Mutating a nanobody against a Bacillales glutaredoxin domain

The target was a glutaredoxin domain-containing protein from Bacillales.

Target sequence: MKITLYVSDHCESCEQVLRFFKEKDLIYEVLNVTFDQRKFDQMLSEGGIATPFIVMGSQTFHVFDRDKIEVFLNTAKP

Starting nanobody, numbered sequentially along the chain: QVQLQESGGGLVQAGGSLRLSCAASGTTYDLKARGWYRQAPGKERELVASIHDDGTTNYADSVKGRFTISRDNAKNTVYLQMNSLKPEDTAVYYCAVAEYSWGDGWGLYHYWGQGTQVTVSS

This is the structural model for those sequences.
Amino acid sequence: MKITLYVSDHCESCEQVLRFFKEKDLIYEVLNVTFDQRKFDQMLSEGGIATPFIVMGSQTFHVFDRDKIEVFLNTAKP
Amino acid sequence: QVQLQESGGGLVQAGGSLRLSCAASGTTYDLKARGWYRQAPGKERELVASIHDDGTTNYADSVKGRFTISRDNAKNTVYLQMNSLKPEDTAVYYCAVAEYSWGDGWGLYHYWGQGTQVTVSS
Repeated sequence: MKITLYVSDHCESCEQVLRFFKEKDLIYEVLNVTFDQRKFDQMLSEGGIATPFIVMGSQTFHVFDRDKIEVFLNTAKP
Repeated sequence: QVQLQESGGGLVQAGGSLRLSCAASGTTYDLKARGWYRQAPGKERELVASIHDDGTTNYADSVKGRFTISRDNAKNTVYLQMNSLKPEDTAVYYCAVAEYSWGDGWGLYHYWGQGTQVTVSS
């Protein structure tokens, strides 16, 4: 399952997302959109307008909701 | 800097309608997207609807067919028309704007309104 984390500078909740995924020992890609309009356009194309924006396979999370993300991870196991 | 002023919230019976407005003031540069989030008590904030600079819209599954986002670029205002309201739509609704700016420093900036309460009674 591909995991993409869209983040920006000066974003406290983005730091929480990064800490969460690092603690879970998961493989993920981090796209910082602060100075990169092409990455933000990619984020927009996936439905996200504000960071953090979390894409996990076909599921998206528009905020850092720890409980919902953990439930998804447990149910999406191969 | 961008300041956001929300209006149009209130108390409404189930099945009713409300229209939220969010006017942006101040200096704008490259507005990429505008949208509405909501937060019900005890829950995390969730995206309700968004509209991109190219006119593309996105909706949460729970509001598709009932809510419509629109904009008036001349007034820098985004609207959320909420029809067929349900008690589960009760929340504080927040306007959000994303833009690339080169005023006080180049980069992506997000602006948030103070929120407007929507209460749907059965």

All structures and binding changes here were predicted by computer, and none was measured.

The first trial made two binder mutations, Thr56→Arg in CDR2 and Leu108→Phe in CDR3. Thr56 had no steady contact, while Leu108 lay against the target's Thr34 and Phe40 and formed a backbone hydrogen bond with Thr34. Predicted affinity went down, so the starting nanobody remained the working design. Arg56 hydrogen-bonded to the backbone of the target's Ser45, and Phe108 kept the old contacts while reaching Ser8, Val33, Met43 and Thr51. However, the binder's Lys32 lost its salt bridge to the target's Asp41. The larger ring may have disturbed the fit around it.

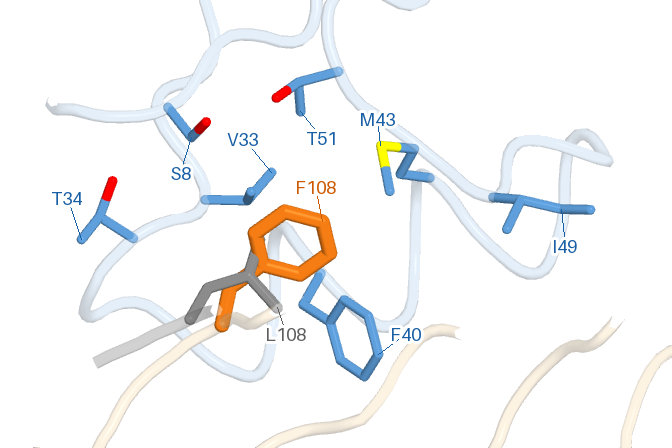
Leu108→Phe near the target's Val33, Thr34, Phe40 and Met43, with the old side chain gray, the new one orange and target residues blue. The close-ups each come from a single predicted structure, whose polar contacts are dashed; the text follows the consensus of the predictions, so the two can differ.

The second trial paired Ser50→Trp in CDR2 with Gly107→Leu in CDR3. Ser50 rested on the target's Ile49, and Gly107 only grazed its Thr34 and Phe35. Against the working design, the pair was predicted to leave a much poorer binder. No reliable complex emerged. Tryptophan may have been too bulky beside Ile49, though the leucine could also have contributed.

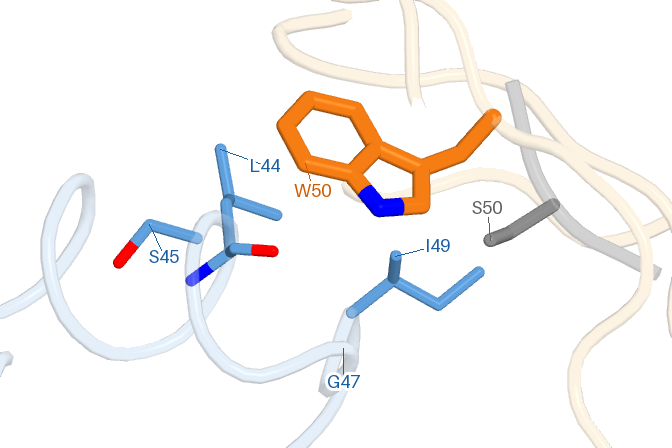
Ser50→Trp beside the target's Leu44, Gly47 and Ile49.

The third trial combined Thr56→Arg, at the position without steady contact, with Trp106→Phe in CDR3, where tryptophan leaned on the target's Phe35. In predicted binding, this variant was inferior to the working design. Phe106 still met Phe35 and Arg56 merely brushed the target's Ser45, while the binder's Lys32 came away from the target's Leu44. These small shifts did not clearly explain the decline.

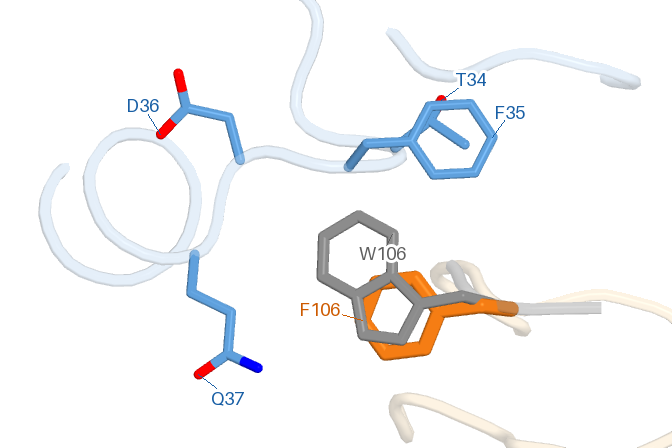
Trp106→Phe beside target residues Thr34 through Gln37.

The fourth trial tested Tyr100→Gln and Leu108→Tyr, both in CDR3. Tyr100 hydrogen-bonded to the target backbone at Val33 and Asp36 and pressed on Thr34, Gln37 and Phe40, two of which, Thr34 and Phe40, Leu108 also touched. The predicted verdict on binding was strongly unfavorable. Gln100 retained only Phe40. Tyr108 spread more widely and hydrogen-bonded to the target backbone at Ile49 and Thr51, but the binder's His110 lost its own bond to Ile49, and Trp106 left the target's Phe35. The new contacts apparently failed to make up for those displaced.

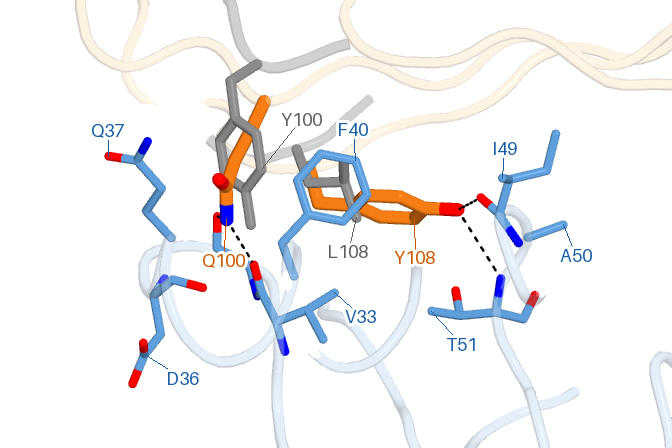
Tyr100→Gln and Leu108→Tyr among the target's Thr34, Phe40, Ile49 and Thr51.

The fifth trial brought together Tyr100→Val and Trp106→Phe, at the positions facing the target's Val33 to Phe40 stretch and its Phe35, respectively. Predicted binding fell sharply, and the binder could not be placed with confidence. Shrinking both aromatic residues, with nothing else changed, may have left CDR3 too little grip.

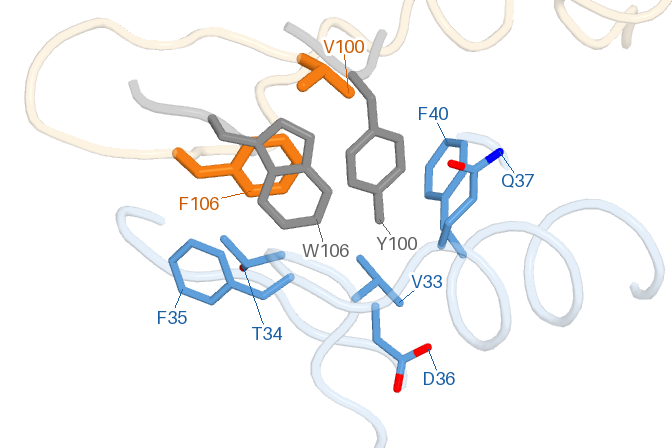
Tyr100→Val and Trp106→Phe near the target's Thr34, Phe35, Gln37 and Phe40.

The sixth trial introduced Ser50→Val and, in CDR3, Ala98→Met. The serine sat against the target's Ile49 and the alanine against Phe40 in a target helix. The modelled interface was plausibly far less stable, and its geometry was uncertain. Both replacements suited hydrophobic neighbors chemically, but both needed more room than may have been available.

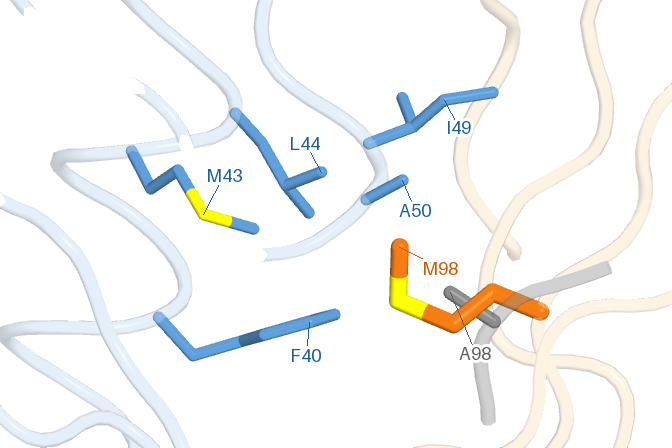
Ala98→Met near the target's Phe40, Met43, Leu44 and Ile49.

The seventh trial joined Asp30→Ala in CDR1 to Tyr100→Leu. Asp30 scarcely met the target's Gln37, whereas Tyr100 supplied both packing and hydrogen bonds. Predicted affinity dropped steeply, with no dependable binding arrangement. Leucine cannot make tyrosine's side-chain hydrogen bonds, and the alanine presumably offered nothing in compensation.

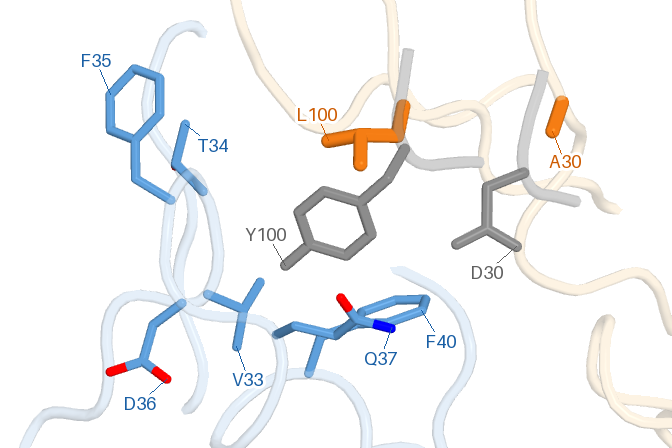
Asp30→Ala and Tyr100→Leu with the target's Val33, Asp36, Gln37 and Phe40.

The eighth trial made Tyr100→Val and Gly107→Gln. The tyrosine bonded to the target backbone at Val33 and Asp36, and the glycine lay at the fringe of Thr34 and Phe35. Against the working design, the pair was predicted to give a better binder, and it became the new working design. Val100 had no steady contact, but Gln107 settled against the target's Phe35, and Trp106 extended onto Thr34 and Asp36. The binder's Tyr37 also gained the target's Val63, although Lys32 lost Asp41 and Leu44. CDR3 seemed to have repacked, with Trp106 taking over ground from the tyrosine, so Tyr100 was replaceable in the right company.

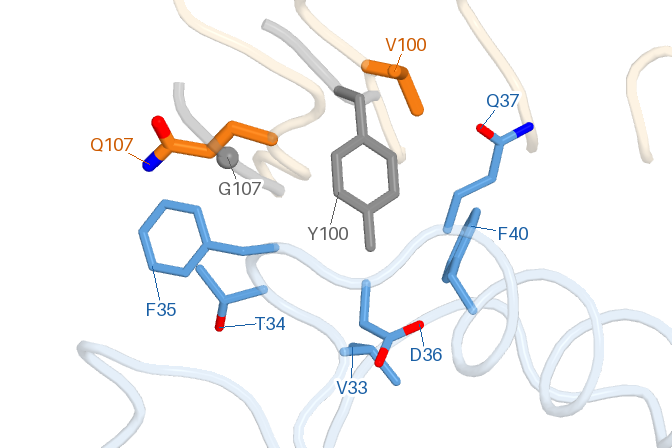
Tyr100→Val and Gly107→Gln near the target's Thr34, Phe35, Asp36 and Phe40.

The ninth trial tested Ser50→Asp and, in CDR3, His110→Asp. Ser50 touched the target's Ile49, while His110 hydrogen-bonded to the Ile49 backbone and rested on Ala50. For binding the target, the variant was expected to be far inferior to the working design. It gave no trustworthy complex. Burying carboxylates against this nonpolar loop would probably mean shedding water without finding a positive partner.

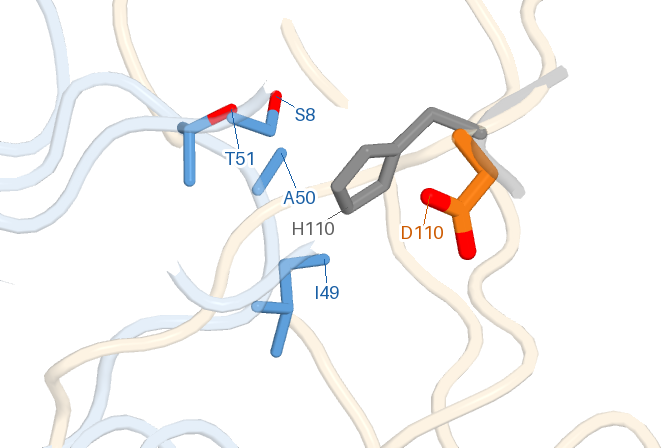
His110→Asp, overlaid on the earlier design's pose, near the target's Ile49, Ala50 and Thr51.

The tenth trial combined Ala33→Asp in CDR1 with Asn58→Asp in CDR2. Ala33 nestled against the target's Ile49, and Asn58 just skimmed its Gly47. The computed verdict was heavily unfavorable to binding, and the binder's position was unresolved. A charge in place of alanine's methyl group beside Ile49 was the likelier problem, though it was not tested alone.

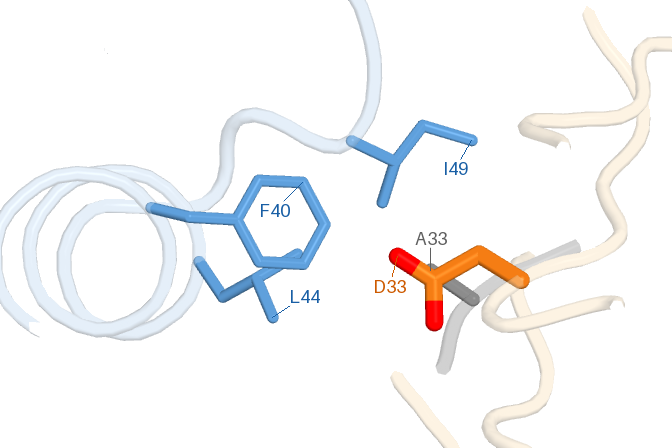
Ala33→Asp facing the target's Phe40, Leu44 and Ile49.

The eleventh trial paired Gly35→Asp in CDR1 with Ser50→Thr. Both old residues bordered the target's Ile49, the glycine only faintly. Predicted binding went down a long way, and no convincing complex formed. Threonine adds only a methyl group to serine, but aspartate adds both bulk and charge to glycine, and either could have crowded Ile49.

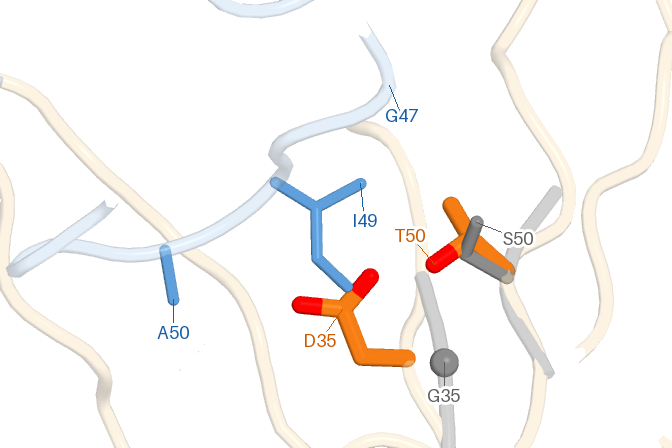
Gly35→Asp and Ser50→Thr, overlaid on the earlier design's pose, beside the target's Gly47, Ile49 and Ala50.

The twelfth trial made His52→Leu in CDR2 and Trp106→Phe. His52 lay on the target's Leu44, and Trp106 by now covered its Thr34, Phe35, Asp36, Gln37 and Phe40. The modelled interface was plausibly more stable, and both mutations entered the working design. Each new residue kept its predecessor's partners, although His110 lost its hydrogen bond to the target's Ile49. Leucine may have matched the hydrophobic Leu44 better than histidine did. Notably, this design contained both mutations from the fifth trial, now alongside Gln107 and Leu52, so their effect evidently depended on context.

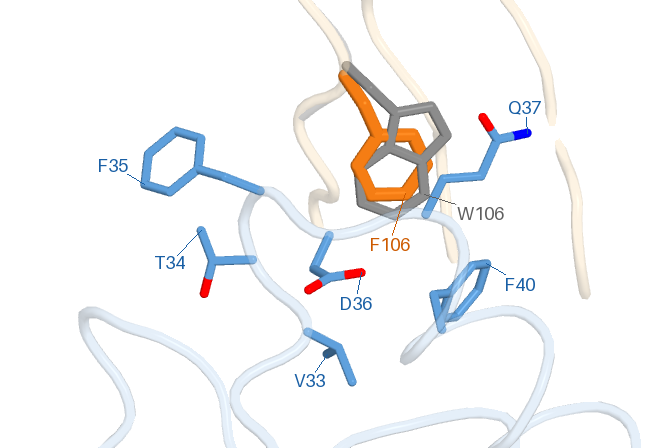
Trp106→Phe against the target's Thr34, Phe35, Asp36, Gln37 and Phe40.

The thirteenth trial introduced Ser50→Gly and Phe106→Asp. Ser50 adjoined the target's Ile49, and Phe106 spanned its Thr34 to Gln37 stretch and Phe40. Predicted affinity fell greatly, leaving no credible placement. Aspartate removed a broad ring and would have put negative charge near the target's Asp36, while glycine gave up the serine's packing. Either could have been costly.

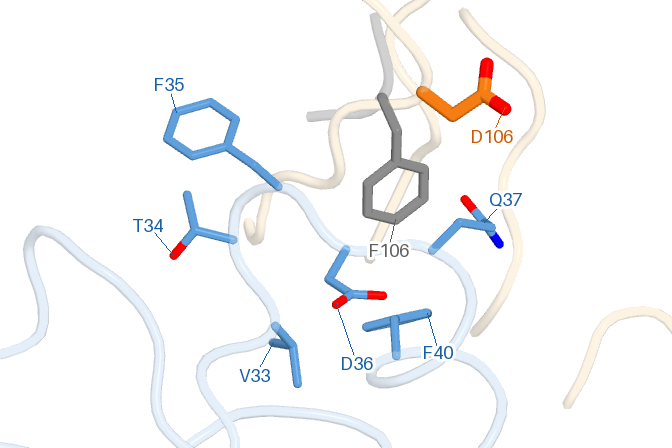
Phe106→Asp near the target's Phe35, Asp36 and Phe40.

The fourteenth trial tested Asp30→Gly and, in CDR3, Trp102→Arg. Asp30 had no lasting contact, and Trp102 touched the target's Gln37. Against the working design, binding was predicted to be essentially unchanged, and the pair was not kept. Neither new residue engaged the target steadily, while Lys32 regained the target's Leu44. The tryptophan's contact was probably peripheral.

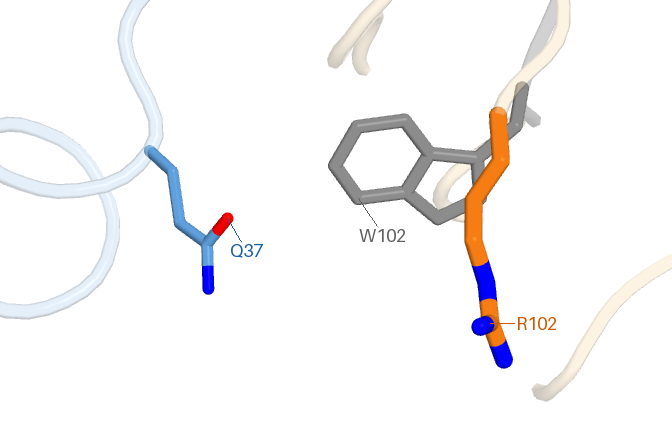
Trp102→Arg near the target's Gln37.

The fifteenth trial combined Phe106→Met with Leu108→Phe. Both old residues lay on the target's Thr34 and Phe40, with Phe106 also covering Phe35 through Gln37 and Leu108 reaching Val33. In modelled binding, the variant was much inferior to the working design. Met106 held only Asp36 and Gln37. Phe108 kept the backbone bond to Thr34 and touched Gln37 and Phe40, but no longer packed against Val33 or Thr34. Both replacements were hydrophobic, which suggested that shape mattered here too.

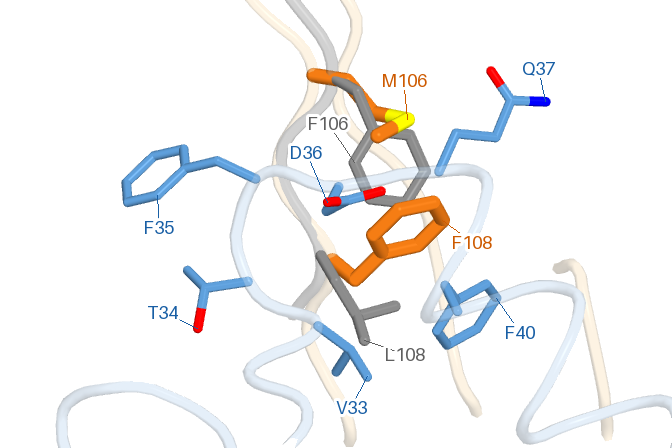
Phe106→Met and Leu108→Phe among the target's Val33, Thr34, Phe35, Gln37 and Phe40.

The sixteenth trial paired Asp30→Gly with Thr56→Arg, at two positions lacking steady target contact. The predicted verdict on binding was neutral, and the working design stood. Gly30 stayed clear and Arg56 only grazed the target's Ser45. The binder's Lys32 recovered Leu44 and His110 its bond to Ile49, while Leu47 slipped off Ile49. Both mutated positions seemed too marginal to matter much here.

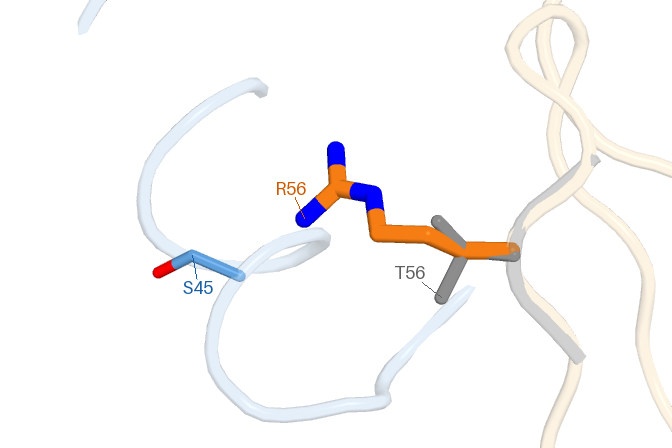
Thr56→Arg near the target's Ser45.

The best design overall came from the twelfth trial and carried His52→Leu, Tyr100→Val, Trp106→Phe and Gly107→Gln. It was predicted to bind better than the starting nanobody, with a confidently modelled interface.

Final sequence: QVQLQESGGGLVQAGGSLRLSCAASGTTYDLKARGWYRQAPGKERELVASILDDGTTNYADSVKGRFTISRDNAKNTVYLQMNSLKPEDTAVYYCAVAEVSWGDGFQLYHYWGQGTQVTVSS

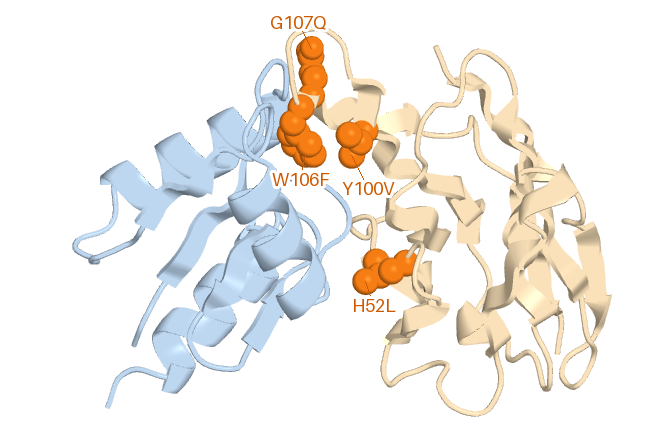
The whole final complex, with the target pale blue, the binder pale orange and side chains that differ from the start as orange spheres.

For this target, the predictions favor a close, largely hydrophobic fit, though paired mutations make each single-position preference an inference. Over the target's Thr34 to Phe40 region, they favor an aromatic ring at binder position 106, Gln107 against Phe35, and Leu108 with its backbone bond to Thr34. Valine at 100 was favored only in designs that also had Gln107. Leucine at 52 appears to suit the target's Leu44. Around the target's Ile49, the predictions favor keeping the binder's small Ala33, Gly35 and Ser50, along with framework Tyr37 and Leu47, and His110 beside the target's Ala50. Binder positions 30, 56 and 102 seem to offer little.

The predictions argue against aspartate near the target's Ile49 or Phe35, aromatic rings at binder position 108, and non-aromatic residues at 106. Every variant that replaced Ser50 also fared much worse, whether the replacement was larger or smaller. Preserving the existing fit appeared to matter more than reaching additional target residues.